Mutations in a minibinder against a DUF1499 domain-containing protein

The starting design was a helical minibinder of 64 residues, modelled with its first two helices lying against strands and loops of a DUF1499 domain-containing protein from Mycoplasmatota. All structures were computed, and each effect on binding is a prediction drawn from them rather than a measurement.

Target sequence: MMKLKDYFSNNFETKEDHEMDSLRTRYYRGRNEQVKEVAYALIKNEKGTITDDIPQFSEIIFNTSTYSATLTIISPKMTETAIDIKVTTYYTIAAGRGKKIIERFYKYFDSNLPFKGVSLYRGM

Starting design: NLTEEEYEPLIFILYMEVNRKFGKSGSKADSALRTEAMETWADYTSGKLSSKEALARQEELLAQ

In silico complex, binder last:
Amino acid sequence: MMKLKDYFSNNFETKEDHEMDSLRTRYYRGRNEQVKEVAYALIKNEKGTITDDIPQFSEIIFNTSTYSATLTIISPKMTETAIDIKVTTYYTIAAGRGKKIIERFYKYFDSNLPFKGVSLYRGM
Amino acid sequence: NLTEEEYEPLIFILYMEVNRKFGKSGSKADSALRTEAMETWADYTSGKLSSKEALARQEELLAQ
Repeated sequence: MMKLKDYFSNNFETKEDHEMDSLRTRYYRGRNEQVKEVAYALIKNEKGTITDDIPQFSEIIFNTSTYSATLTIISPKMTETAIDIKVTTYYTIAAGRGKKIIERFYKYFDSNLPFKGVSLYRGM
Repeated sequence: NLTEEEYEPLIFILYMEVNRKFGKSGSKADSALRTEAMETWADYTSGKLSSKEALARQEELLAQ
């Protein structure tokens, strides 16, 4: 559940062992390039402007009118690709909107890629 | 003693942690640490580094 401080934060990011289930790293059955194609489609759908595409670190950074986002797309195996998301919103009162944006992004990825699992590398 | 099945997830998780910790500034030093973590994962999966070496390397990078 969201802590009070997170309600006021404009910054949210996912990670493998995040305390909130909806912000844990999600994995998809697909090659890195296939997942990136869906990420570009998401960005277009969000009306985002790509500011940096950093292949060295598998990062795509884009802005919209209300937030900035970083998509990190890393494949521990050839046909297993993780997506981590970082969102910074531009609100005076955030109200947890960054978390909702991440949840919307993952819903899009789950619907457009073969979902494999959440936190596959957590605490083994 | 960890099994090979237990080593792999830890090595990958620490790679992702280094990537997140040092992905904030864009500095040359931080980018070098991220690159080393990526190379450590690649060397581990290709067999150039043992499980113990790869884990130790990721831990060392994360401690920077």

On binder helix 1, F12, Y15 and M16 gathered around target I74, while P9 and I13 lay against target Y121. On helix 2, S31 and R34 met target F57, and R34 also formed a salt bridge with target E59. Each step mutated the parent sequence, meaning the best binder up to that point.

Step 1 introduced Y to L at position 15, and predicted affinity held steady. Binder Y15 had rested on target I74, whereas leucine made no lasting contact. New contacts elsewhere, including a salt bridge from binder K24 to target E13, may have compensated. The parent sequence was unchanged.

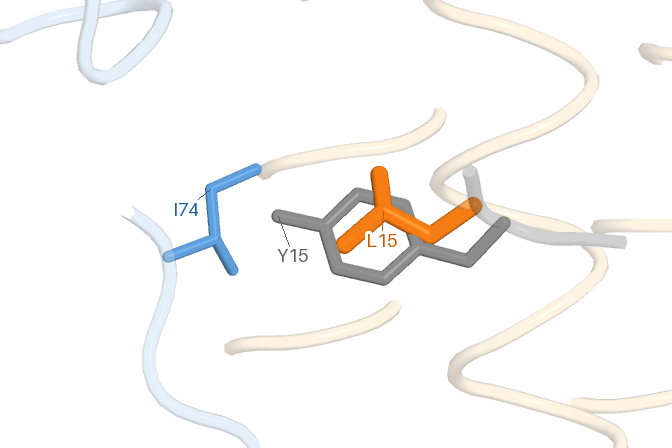
Y to L at position 15 beside target I74, with the old side chain gray, the new one orange and the target blue. Throughout, dashed lines are the polar contacts of just the one model drawn; the description keeps to bonds found in a majority of the models.

Step 2 combined L to K at position 10 with Y to L at position 15, and the computed verdict was beneficial. Binder K10 lay against target M124, where L10 had made no steady contact, and L15 touched target I74. Since L15 alone had been neutral, the gain probably came from lysine, whose long side chain can pack while leaving its charge in water. Both mutations were carried forward.

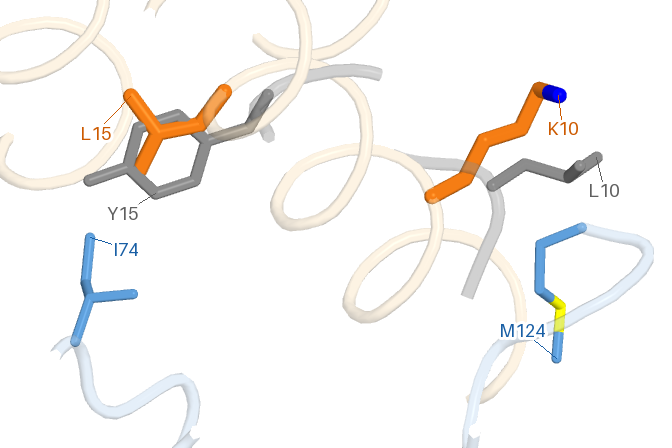
L to K at position 10 and Y to L at position 15, with target I74 and M124.

In step 3, with S to I at position 31, predicted recognition of the target was better. Both residues contacted target F57 from helix 2, but isoleucine presumably offered the ring more nonpolar surface. Binder M38 also reached F57, and binder K24 paired with target E13. I31 joined the parent sequence.

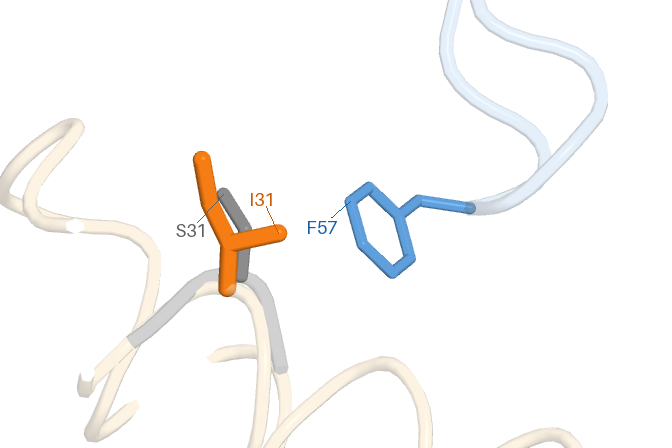
S to I at position 31, with target F57.

Step 4 paired L to K at position 15 with R to P at position 34, and the modelled hold was far looser than that of the parent sequence. The variant could not be placed reliably and was discarded. Proline may have disrupted helix 2 besides removing the bridge to target E59, and lysine may have been unwelcome near nonpolar target I74, but their effects were not separated.

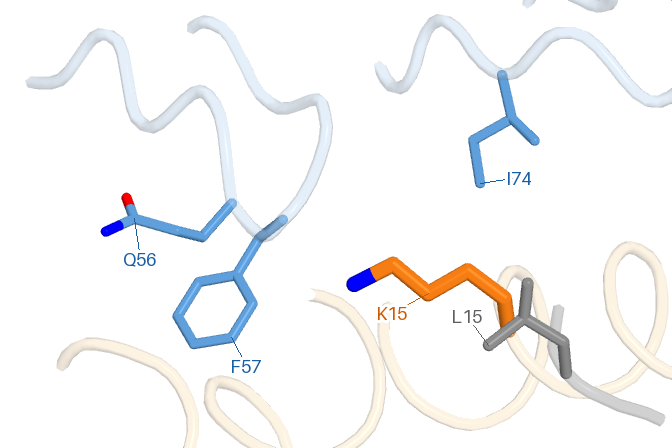
L to K at position 15, with target Q56, F57 and I74.

With E to W at position 6 in step 5, the binder was expected to bind equally well. Tryptophan added a contact from early in helix 1 to target M124, but covering this terminal residue apparently added little, and E6 stayed.

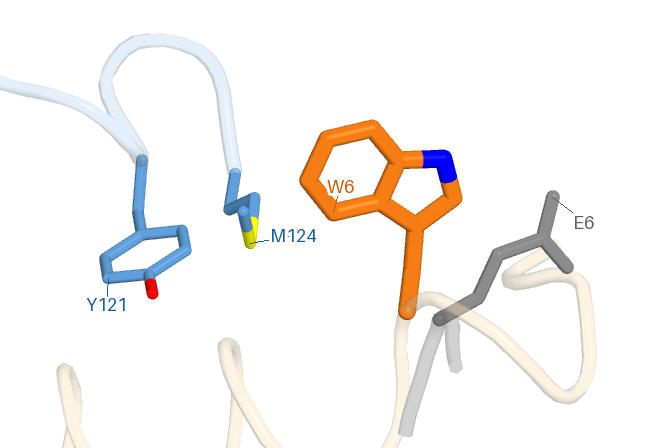
E to W at position 6, with target Y121 and M124.

When step 6 introduced M to F at position 16, predicted affinity fell sharply. Phenylalanine kept methionine's contacts with target I74 and D84 and added A82, so lost contacts did not explain the result. A rigid ring may have fitted these strands less comfortably than the flexible methionine, which was retained.

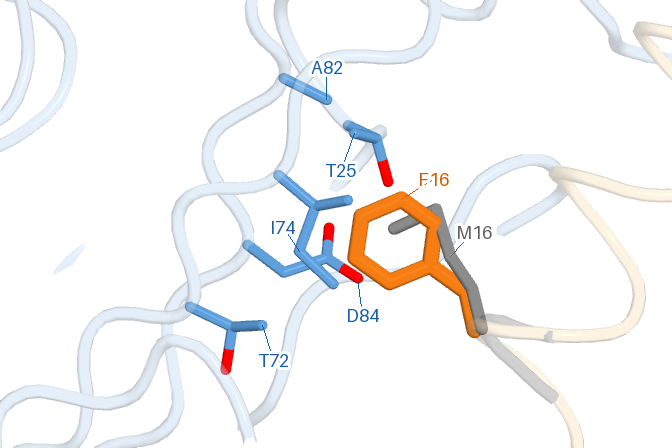
M to F at position 16, with target I74, A82 and D84.

Step 7, L to H at position 15, was computed to be strongly detrimental and was rejected. Both side chains only grazed target I74, but binder M38 exchanged its contact with I74 for one with target Q56. Histidine may have been too polar for a patch that accepted leucine or tyrosine.

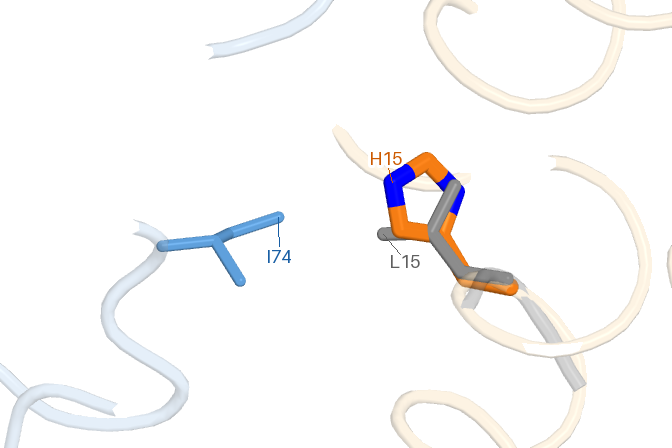
L to H at position 15, with target I74.

In step 8, with L to S at position 15 and K to N at position 24, predicted recognition was much poorer. Binder S15 made no steady contact, and loop position 24 traded its salt bridge with target E13 for a hydrogen bond to target K86. Binder I31 and M38 also lost target F57 and I74, respectively. Neither mutation could be blamed alone, and neither was kept.

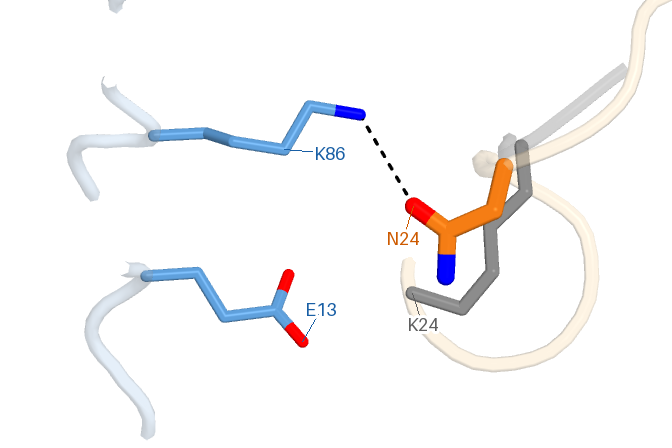
K to N at position 24, with target E13 and K86.

After Q to M at position 58 in step 9, the modelled hold was neither firmer nor looser. Neither residue engaged the target from this site on helix 3, and the parent sequence stood.

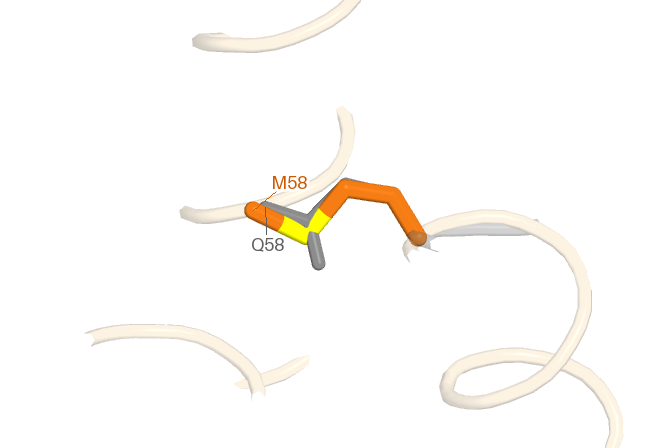
Q to M at position 58, with no target residue close enough to draw.

Given V to T at position 18 in step 10, the binder was expected to bind about as well as before. Neither of these similarly shaped residues made a lasting contact, and binder P9 lost target M124 without evident cost. V18 remained.

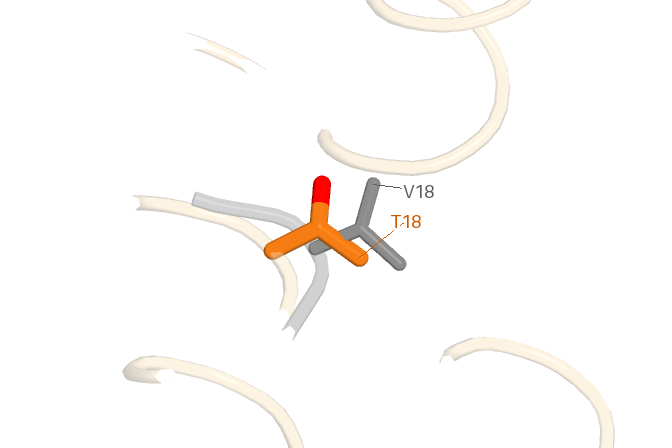
V to T at position 18, with no target residue within drawing range.

With F to D at position 12 introduced in step 11, predicted affinity fell steeply. Binder F12 had nestled among target Y27, I74 and P76, and the variant yielded no dependable model of the complex. A short, charged side chain was presumably ill suited to that nonpolar surface, and it was rejected.

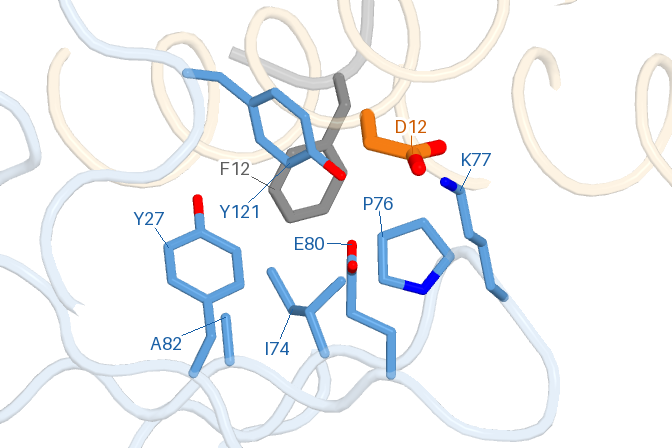
F to D at position 12, with target Y27, I74, P76 and their neighbours.

Step 12 made F to L at position 12, and the computed verdict was strongly detrimental. Again the binding arrangement was uncertain. Leucine is also nonpolar, which suggested that the site needed the size or flat aromatic face of phenylalanine as well. F12 was retained.

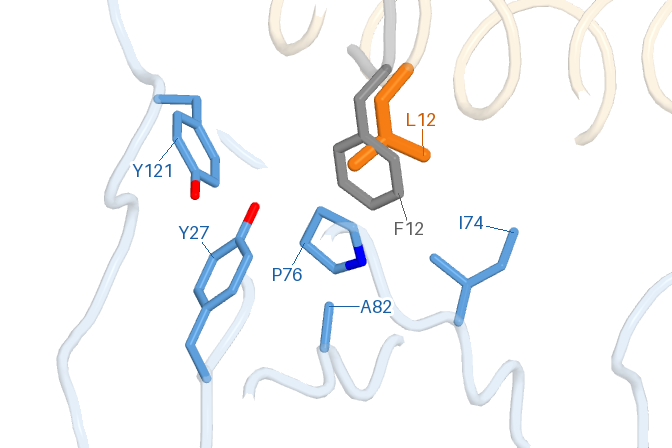
F to L at position 12, with target Y27, I74, P76, A82 and Y121.

In step 13, with I to A at position 13, predicted recognition was far poorer. Binder I13 had pressed against target E16 and Y121, whereas alanine only brushed Y121. A methyl group was probably too small to span these two target loops, and I13 stayed.

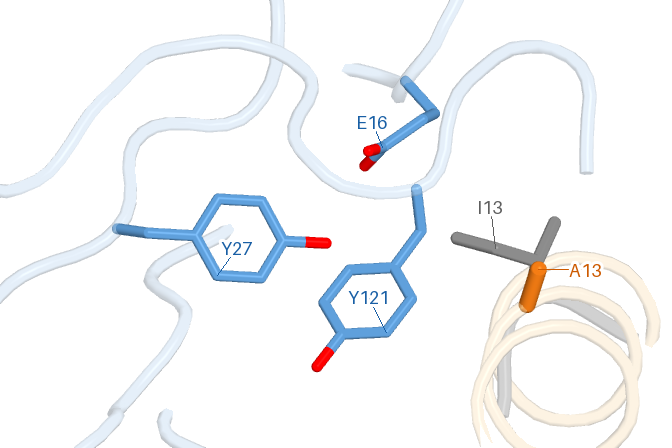
I to A at position 13, with target E16, Y27 and Y121.

Step 14 combined F to L at position 12 with R to E at position 34, and the modelled hold was much looser. No trustworthy placement emerged, and both were dropped. L12 had already been damaging alone, so any added cost of facing target E59 with a like charge could not be judged.

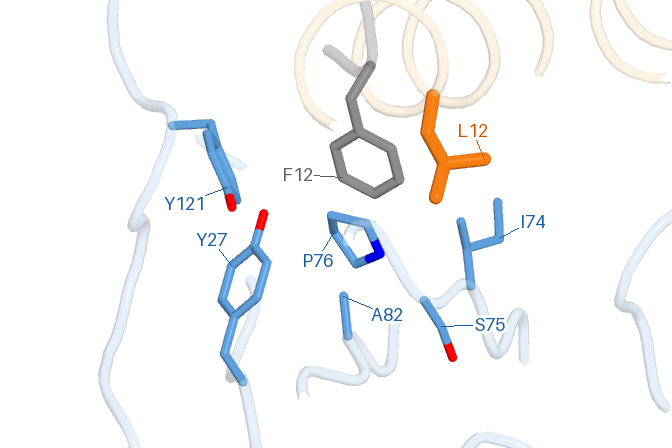
F to L at position 12, with target Y27, I74, S75, P76 and nearby residues.

With P to E at position 9 in step 15, the binder was expected to bind better. Proline had lain against target Y121 and M124, whereas glutamate lay against L120. Binder I13 also reached target L120, binder F12 gained target A82, and binder E5 formed a salt bridge with target K77. Since E9 made no salt bridge itself, removing proline may have helped by letting helix 1 form and seat more regularly. E9 entered the parent sequence.

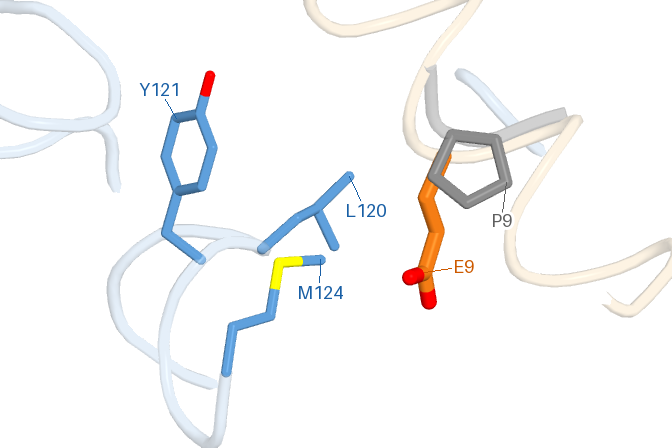
P to E at position 9, with target L120, Y121 and M124.

When step 16 introduced R to K at position 34, predicted affinity fell markedly. Lysine still touched target F57 and paired with target E59, although binder M38 lost F57. Arginine's flat guanidinium group may have covered the ring and bonded to the carboxylate in a way an amine could not. R34 was kept.

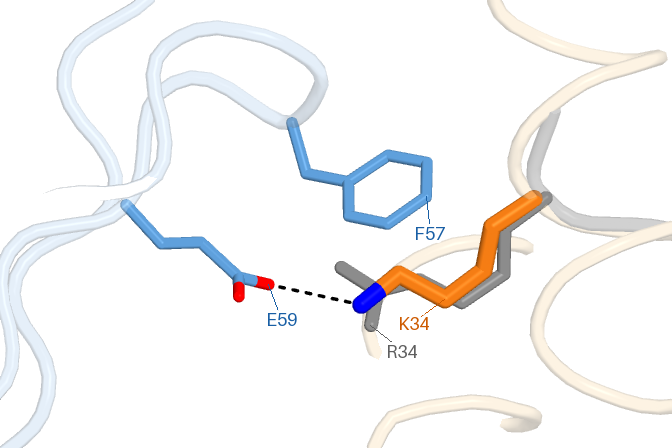
R to K at position 34, with target F57 and E59.

Step 17, G to E at position 23, was computed to be highly detrimental and was discarded. The loop glycine had skimmed target K86. Glutamate formed a salt bridge there but also approached negatively charged target E59, while binder E5 and K24 lost their salt bridges. Charge repulsion, or the loss of glycine's backbone freedom, may have outweighed the new pairing.

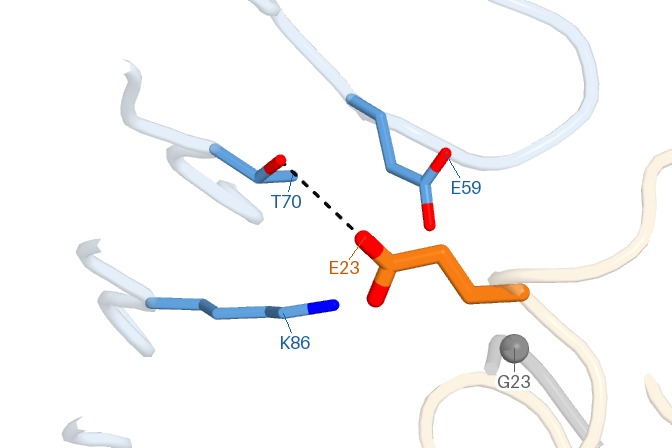
G to E at position 23, with target E59, T70 and K86.

In step 18, with R to Y at position 34, predicted recognition was much poorer. The complex could not be modelled with confidence. Tyrosine offered a flat face for target F57 but no positive charge for target E59, a plausible reason for the loss. The parent sequence was unchanged.

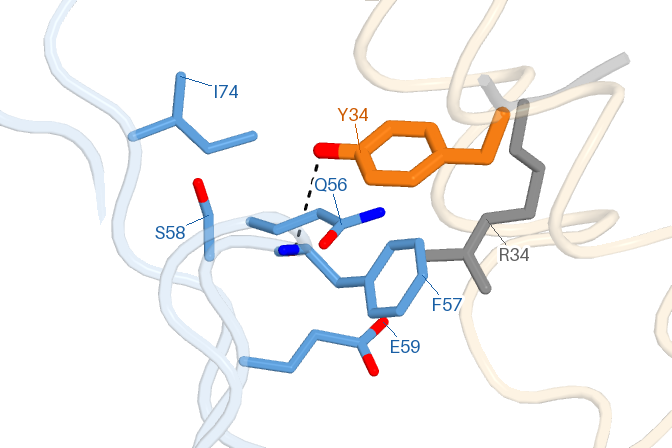
R to Y at position 34, with target F57, E59 and their neighbours.

Step 19 paired R to K at position 34 with T to V at position 40, and the modelled hold was far looser. Binder K34 still met target F57 and E59, and position 40 made no steady contact before or after. K34 alone had produced a large loss, making it the likelier cause. Neither mutation was adopted.

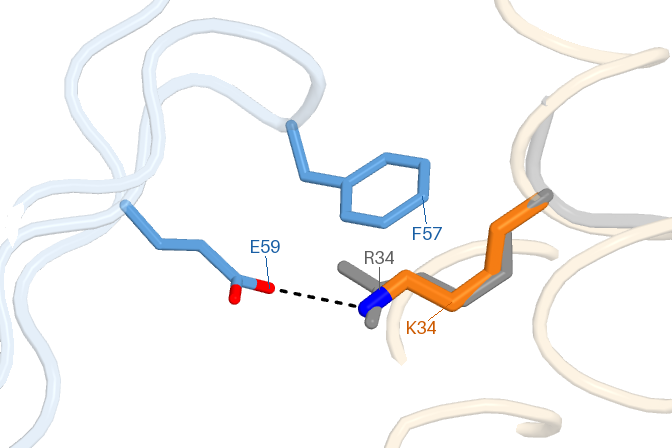
R to K at position 34, shown beside target F57 and E59.

The best design came from step 15 and was predicted to bind far better than the start. It carried P to E at position 9, L to K at position 10, Y to L at position 15 and S to I at position 31.

Final design: NLTEEEYEEKIFILLMEVNRKFGKSGSKADIALRTEAMETWADYTSGKLSSKEALARQEELLAQ

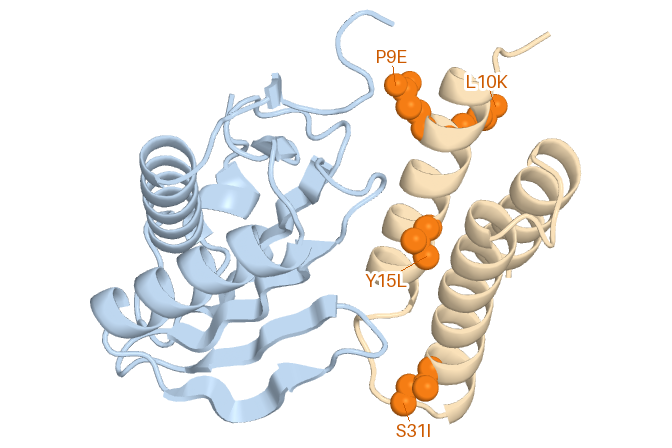
The final complex, with the target pale blue, the binder pale orange and the side chains that differ from the start as orange spheres.

The predictions favored a binder anchored by aromatic F12 against target Y27, I74, P76 and A82, and by R34 against target F57 and E59. They also favored sizeable nonpolar side chains at position 13, beside target L120 and Y121, and at position 31, beside target F57. Binder M38 and W41 added packing, and binder E5 and K24 added salt bridges, although none of these was varied alone. Helix 1 fared best with glutamate rather than proline at 9, lysine at 10 and flexible methionine at 16, and it accepted leucine or tyrosine at 15. The models argued against smaller side chains at 12 or 13, histidine at 15, phenylalanine at 16, glutamate in place of G23, and every tested replacement of R34, even lysine.